# Reshaping a minibinder against a DUF4825 protein

Our target is a DUF4825 domain-containing protein from Bacilli. The site we are looking at spans a helix, the strand beside it and the neighboring loops, and our binder is a helical miniprotein of 82 residues.

The target sequence: MNLEQYNTDYVGDNSKVSQLAALQDYPEGYTYDHIEIQSDKEPYQLIVFLKVEKASDKVAEELQSNSQSLFDLIGNLEQVAFVDTTSQEEIAHFTRKD

The starting binder: QLAFFESEEDEFEFIRSILEKNGYDVSGYTLEDFLGNDPSSSDLLNRFWSLFGEKQEIARELGFDFNRMSLEERFRLMEALQ

The two are predicted to dock like this:
């Protein structure tokens, strides 16, 4: 699916940001659950909570492409974290490379 | 505003309708709060997208290929899987 039409310049745009995060094609065994947005002060962060049904050792490498899509589509986003909803453990963390 | 909907009101009503038909109590969500980005609208959106993911998993088990479906087709499927 082409997500470019849903882009936004602002991470605080709840509707667009939640849509962009939910429509990502996550690795097998990982299902979108919800997000939290931290935009009170820089660096602006998006936290994506994923339900982990079948853990994979390579998931952090696969999530890099999801993070790049989010950085490309959300103009002022600086950090993305992916967190296991149940354990609350961080799966992966990415910083924009600009 | 989601590009699929012609207005934020249509978006809100669709989201609320889907959640209500799936057993959620939606009485605490208002259009005014949604338009104003009240914290309750983040909760509403989180519930909706979590349900969307659950319906997509059910649909995948039934043989649908979401990579070949438009967003509109996915929403129509979500309505059908209630």
């Amino acid at each position: 699916m082409n997500l470019e039409q849903y882009n936004t310049d602002y991470v605080g745009d709840n509707s667009k940001v939640s849509q962009l995060a939910a429509l990502q094609d996550y690795p097998e065994g990982y299902t979108y659950d919800h997000i939290e947005i931290q935009s009170d002060k820089e660096p602006y962060q998006l936290i994506v909570f994923l339900k982990v049904e079948k853990a994979s050792d390579k998931v952090a490498e696969e999530l890099q492409s999801n993070s790049q899509s989010l950085f490309d589509l959300i103009g002022n986003l600086e950090q993305v974290a992916f967190v296991d909803t149940t354990s609350q453990e961080e799966i992966a963390h990415f910083t924009r490379k600009d | 505003q989601l590009a699929f909907f012609e207005s934020e009101e249509d978006e809100f009503e669709f989201i609320r309708s889907i959640l209500e038909k799936n057993g959620y109590d939606v009485s605490g969500y208002t259009l005014e709060d949604f338009l104003g980005n009240d914290p309750s609208s983040s909760d509403l959106l989180n519930r909706f997208w979590s349900l969307f993911g659950e319906k997509q998993e059910i649909a995948r088990e039934l043989g649908f290929d979401f990579n070949r479906m438009s967003l509109e087709e996915r929403f129509r499927l979500m309505e059908a899987l209630q």

Every structure and binding effect here is computed, and none is measured. Substitutions are always in the binder, and the residues they touch belong to the target. We compare each variant with the current lead, beginning with the starting design.

## 1. Gln1→His and Leu71→Ser

Gln1, in the binder's opening loop, grazes target Ser15 and Lys16, while Leu71, in helix 4, rests against Met1 and Leu23. If we make these substitutions, predicted binding is likely to be poorer. No reliable pose emerges. Serine may give up a useful hydrophobic contact, though we cannot separate the two changes.

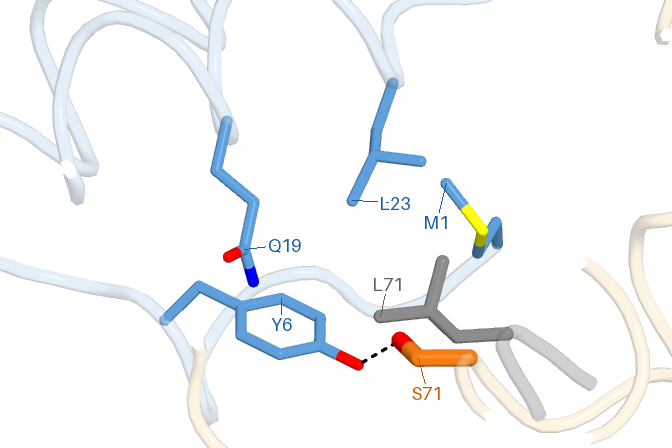
Leu71→Ser near target Met1, Tyr6, Gln19 and Leu23, with the old side chain gray, the new one orange and target residues blue. Here and below, any dashes link polar atoms that lie close in one sampled model; a bond that most other predictions lack is treated as absent in the text.

## 2. Gln1→Met and Glu54→Pro

Gln1 changes again, now alongside Glu54, which forms a salt bridge from helix 3 to target Lys51. Here's what the pair does: it lowers predicted affinity. The binder's placement becomes uncertain. Proline removes the charge and tends to break helices, and either could matter.

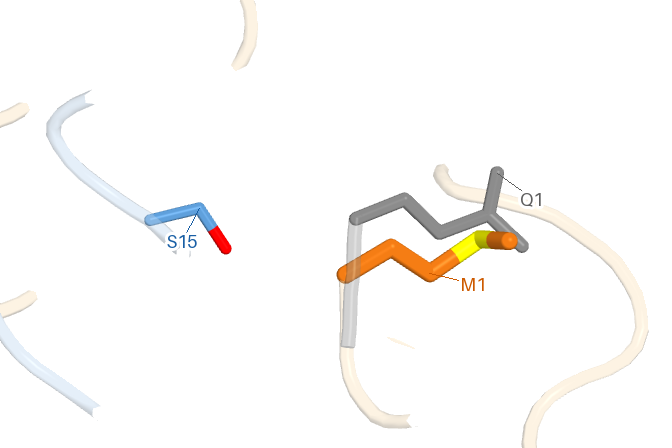
Gln1→Met beside target Ser15.

## 3. Glu11→Val and Glu54→Phe

Glu11, in helix 1, hydrogen-bonds to target Ser15, and Glu54 pairs with Lys51. This variant shows reduced computed binding. We have no dependable structure, but neither hydrophobic replacement can make those polar interactions, which may explain the loss.

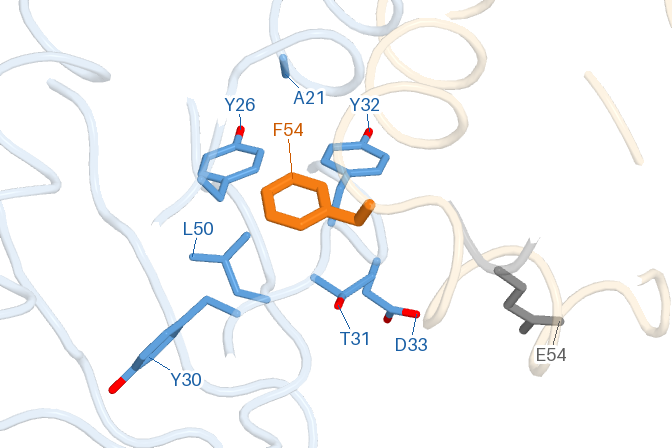
Glu54→Phe laid onto the earlier pose, near target Tyr26, Tyr30, Thr31 and Tyr32.

## 4. Ser42→Leu and Leu71→Val

Ser42, in helix 3, hydrogen-bonds to target Asn14, and Leu71 covers Met1 and Leu23. Against the current lead, this variant wins on predicted affinity by a wide margin, so we keep both substitutions.

Leu42 now nestles against Asn14, Ile35 and Ile37, and Val71 adds Tyr6 to its partners. Binder Phe34 and Asp38 gain contacts, while Leu2 and Ala3 lose their packing and Glu11 releases target Ser15. Burying leucine against two isoleucines is an attractive explanation, but valine may contribute too.

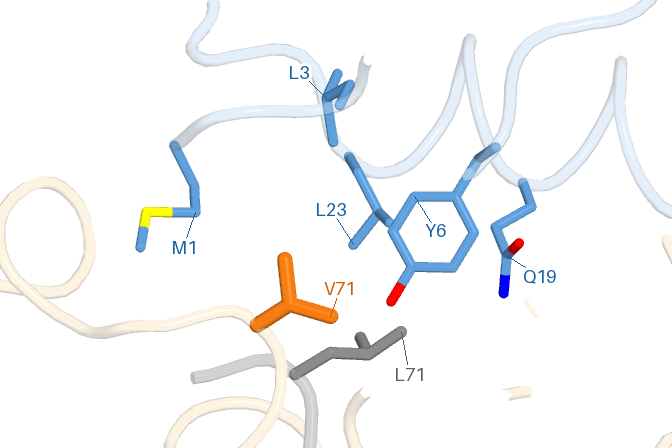
Leu71→Val among target Met1, Leu3, Tyr6, Gln19 and Leu23.

## 5. Glu11→Thr, Asp38→His and Ser50→Asp

In our new lead, Glu11 hydrogen-bonds to target Gln19, the loop backbone of Asp38 to Asn14, and Ser50, in helix 3, to Asp33. Here the substitutions sharply lower modelled binding. The pose is unresolved. Plausibly, Asp50 repels target Asp33, and threonine is too short to reach Gln19.

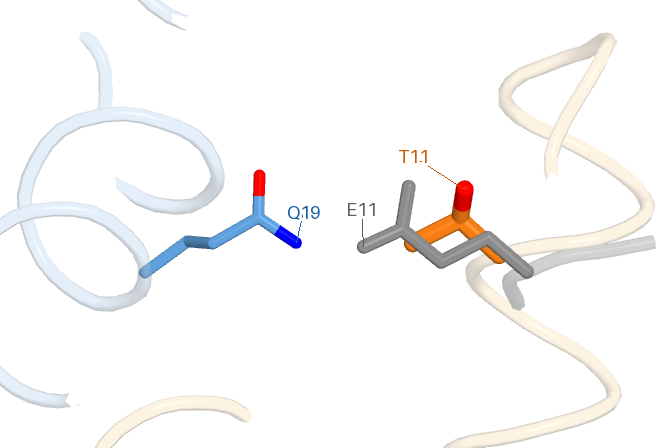
Glu11→Thr laid onto the earlier pose, beside target Gln19.

## 6. Glu54→Asp and Arg74→Lys

Glu54 bridges to target Lys51, while Arg74, in helix 4, just brushes Met1 and Leu23. Following these substitutions, the complex is predicted to be much less stable, with no trustworthy pose. Both charges are preserved, so side-chain reach or shape probably matters at one position or both.

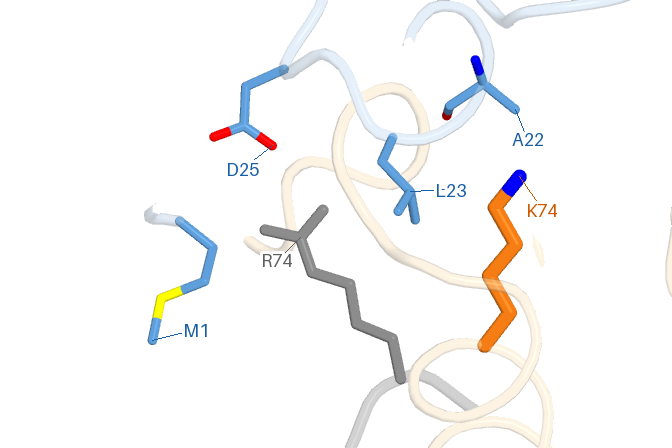
Arg74→Lys laid onto the earlier pose, near target Met1, Ala22, Leu23 and Asp25.

## 7. Asp38→Ser and Trp49→Phe

Asp38 holds target Asn14 through its backbone. Trp49, in helix 3, lies against Ser18, Gln19, Ala22 and Tyr32, and hydrogen-bonds to Ser18. If we make both changes, binding is expected to be better, and this becomes the current lead.

Ser38 keeps the backbone bond, and Phe49 keeps the packing, so tryptophan's hydrogen bond appears dispensable. Binder Asn37 engages target Asn14 and Glu11 regains Ser15, although binder Phe34 loses its contact. The smaller side chains may let this region settle more comfortably.

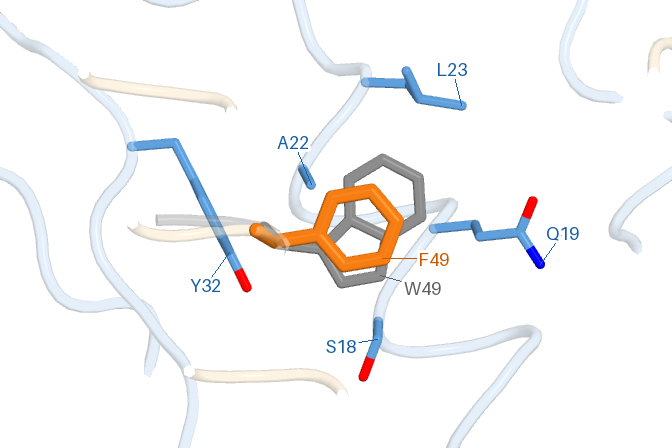
Trp49→Phe among target Ser18, Gln19, Ala22, Leu23 and Tyr32.

## 8. Val71→Thr and Arg74→Glu

Val71 sits on target Met1, Tyr6 and Leu23, and Arg74 leans on Met1. Here's what these changes do: they greatly lower predicted affinity. The binder cannot be placed with confidence. Threonine brings a hydroxyl to a greasy patch, and glutamate may be repelled by target Asp25.

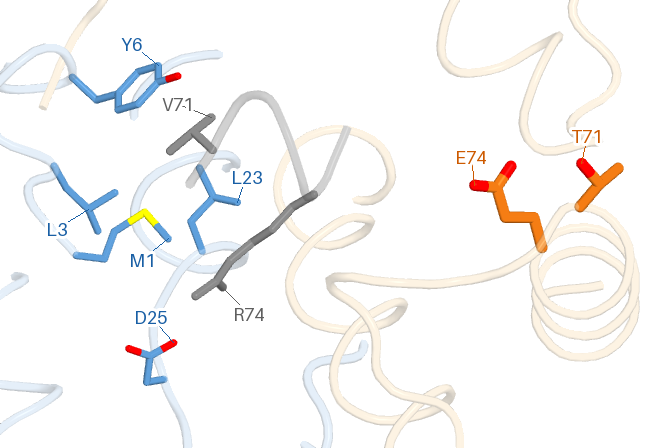
Val71→Thr and Arg74→Glu laid onto the earlier pose, near target Met1, Tyr6, Leu23 and Asp25.

## 9. Leu2→Ser, Glu57→Gln and Asn67→Ser

In the loops, Leu2 has no consistent partner and Asn67 skims target Asp25. Glu57, in helix 3, hydrogen-bonds to Thr31 and sits near target Glu53. The variant shows improved predicted binding, and we carry all three forward.

Ser2 only grazes Gln5, Gln57 only grazes Thr31, and Ser67 makes no lasting contact. New contacts therefore don't explain the gain, though relief of charge repulsion might.

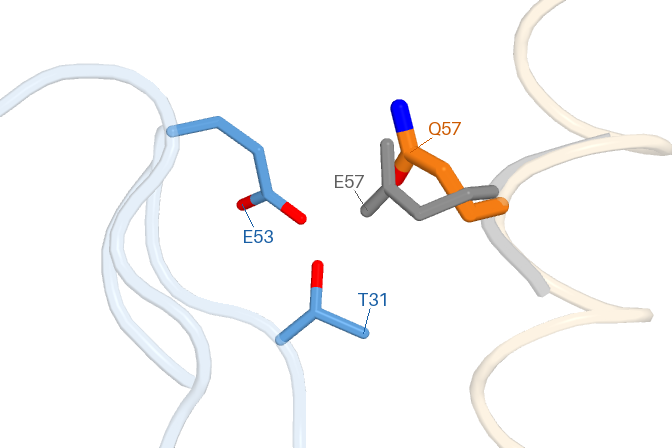
Glu57→Gln beside target Thr31 and Glu53.

## 10. Ala3→Gly and Phe75→Met

Ala3, in the opening loop, makes a backbone hydrogen bond to target Gln5, and Phe75, in helix 4, lightly touches Gln19. Against the current lead, this variant loses on computed affinity. Gly3 merely brushes Gln5 and Tyr6, and Met75 finds no stable partner. Glycine's flexibility may loosen the loop, and losing the ring could also cost something.

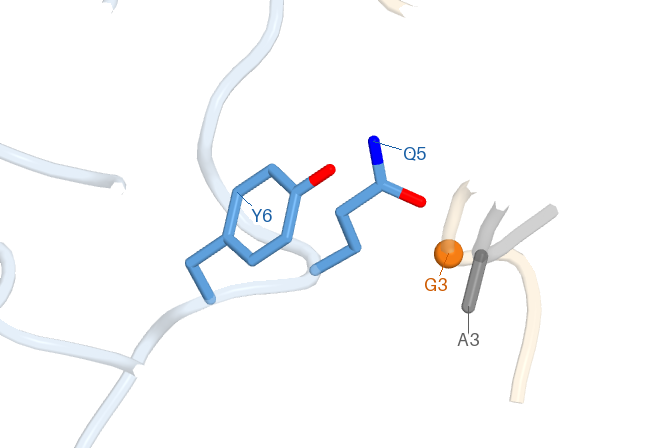
Ala3→Gly beside target Gln5 and Tyr6.

## 11. Ser2→Phe, Leu42→Pro and Asn46→Ala

Ser2 skims target Gln5, and Leu42 contacts Asn14, Ile35 and Ile37. Asn46, in helix 3, rests on His34 and hydrogen-bonds to the Ile35 backbone. Here the substitutions lower predicted binding substantially.

The pose shifts, and positions 42 and 46 both let go. Phe2 reaches target Tyr6 and Gln19, and binder Arg60 and Arg74 gain hydrogen bonds, while Glu11 and Asn37 lose some. The gains apparently cannot replace the grip on the target's strand.

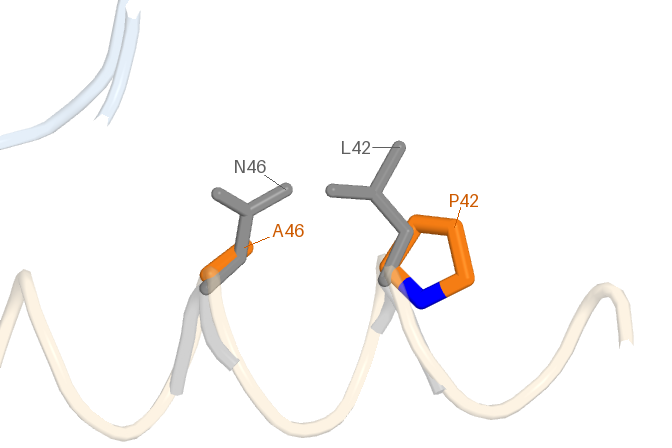
Leu42→Pro and Asn46→Ala, with the old binder laid onto the new pose and no target residue close enough to draw.

## 12. Asn46→Val and Val71→Ile

Asn46 holds target His34 and Ile35, and Val71 meets Met1 and Leu23. Following these substitutions, the modelled complex is far less stable, and its geometry is uncertain. Valine's side chain cannot make asparagine's hydrogen bond, a plausible cause, although isoleucine may also fit poorly.

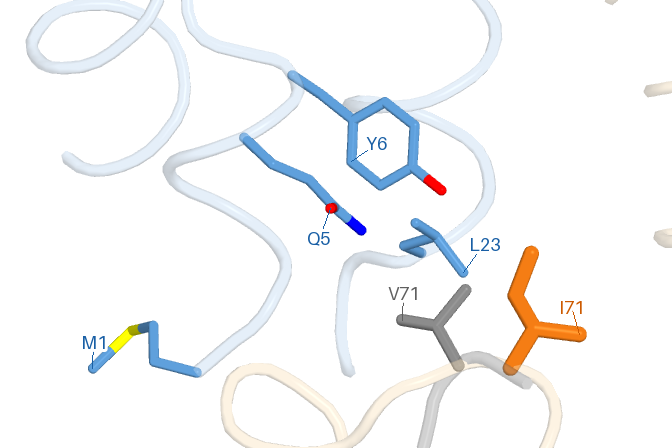
Val71→Ile near target Met1, Gln5, Tyr6 and Leu23.

## 13. Phe75→Tyr and Met78→Phe

Both positions are in helix 4, where Phe75 grazes target Gln19 and Met78 has no regular partner. If we make these substitutions, predicted binding is likely to be better, so both join the current lead.

Tyr75 hydrogen-bonds to Gln19, while Phe78 still lacks a steady contact. Binder Gln57, Arg60 and Val71 also gain contacts with target Thr31, Tyr26 and Tyr6, respectively. The added hydroxyl is the simplest explanation, but Phe78 could help indirectly.

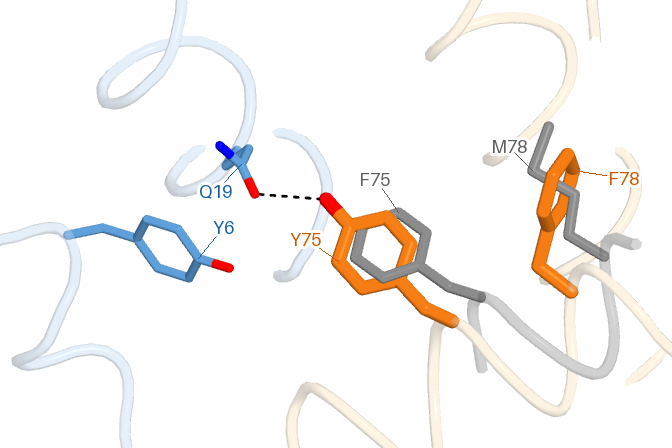
Phe75→Tyr and Met78→Phe, with target Tyr6 and Gln19.

## 14. Asn46→Tyr, Phe49→Tyr and Ser67→Thr

Asn46 bonds to the target's strand, Phe49 fits among Ser18, Gln19, Ala22 and Tyr32, and Ser67 brushes Met1 and Asp25. This variant shows greatly reduced predicted binding. Without a credible pose, we can only suspect that the tyrosines crowd the interface or cost it the bond to target Ile35.

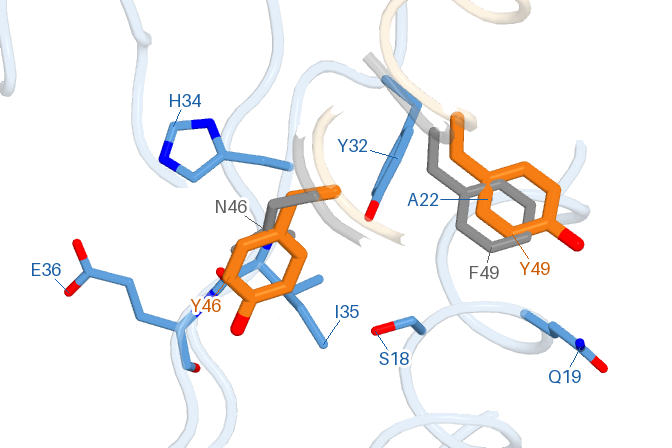
Asn46→Tyr and Phe49→Tyr near target Ser18, Ala22, Tyr32, His34 and Ile35.

## 15. Ser2→Gln, Ala3→Asn and Phe49→Thr

Ser2 and Ala3 now both skim target Gln5, while Phe49 lies between the target's helix and Tyr32. The variant shows reduced modelled binding. Gln2 stays peripheral, Asn3 presses on Gln5, and binder Arg60 gains a salt bridge to target Asp25. Thr49 hydrogen-bonds to Tyr32 but loses Gln19, suggesting that extra polar contacts do not make up for the ring's bulk.

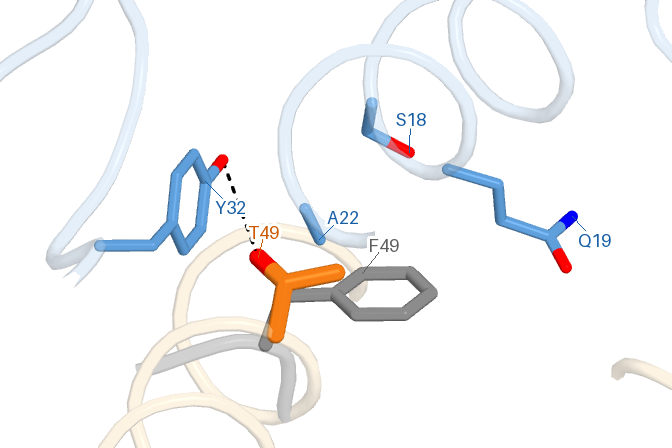
Phe49→Thr among target Ser18, Gln19, Ala22 and Tyr32.

## 16. Gly53→Phe and Arg74→Met

Gly53, in helix 3, lightly touches target Thr31 and Tyr32. Arg74 lies across Met1 and Leu23 and hydrogen-bonds to the Leu23 backbone. Against the current lead, this variant loses on predicted affinity.

Phe53 reaches Ala22 and Tyr32, but Met74 retains only Met1, and binder Ser50 and Gln57 lose hydrogen bonds to the target's strand. The ring may wedge the surfaces apart, while methionine cannot replace arginine's bond.

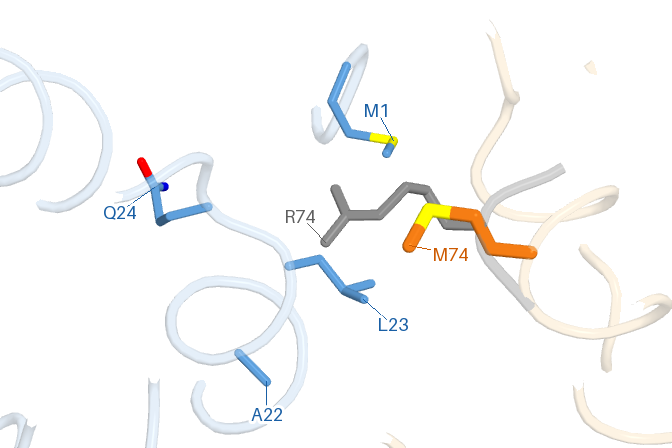
Arg74→Met near target Met1, Ala22, Leu23 and Gln24.

## What this target wants

Our best design is variant 13, which also carries the substitutions of variants 4, 7 and 9. It is predicted to bind far better than the start, with a confidently modelled interface.

Its sequence: QSAFFESEEDEFEFIRSILEKNGYDVSGYTLEDFLGNSPSSLDLLNRFFSLFGEKQQIARELGFDFSRMSVEERYRLFEALQ

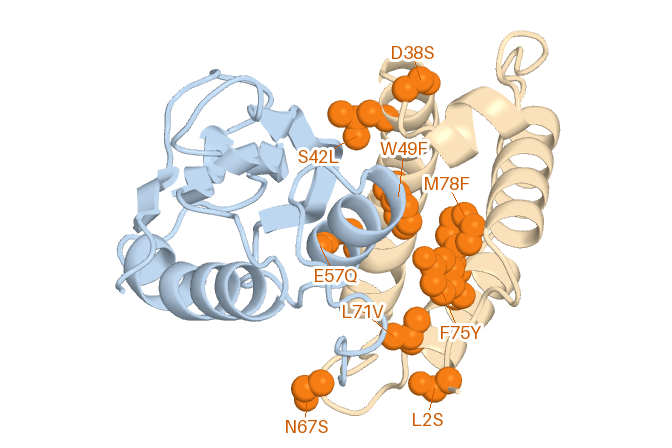
The final complex, with the target pale blue, the binder pale orange and side chains that differ from the start as orange spheres.

So what do we take away? Every variant changes several residues, so lessons about single positions remain inferences. The predictions favor an interface built on binder helix 3: leucine at 42 against target Ile35 and Ile37, asparagine at 46 bonding to the strand's backbone, and phenylalanine at 49 against Ala22 and Tyr32. Binder Leu45 adds packing, and neutral, polar Ser50 and Gln57 meet target Asp33 and Thr31.

Around that core, they favor valine at 71 on the target's Met1, Tyr6 and Leu23 patch, arginine at 74 reaching the Leu23 backbone, and hydrogen bonds from binder Glu11 and Tyr75 to target Gln19. The loop at 37 and 38 holds target Asn14. Binder Glu54 seems worth keeping, since every variant replacing it fares worse, although its salt bridge is not among the final contacts.

Finally, the predictions argue against proline in helix 3, acidic side chains near the target's own, polar residues at 71, and added bulk that costs hydrogen bonds along the target's strand.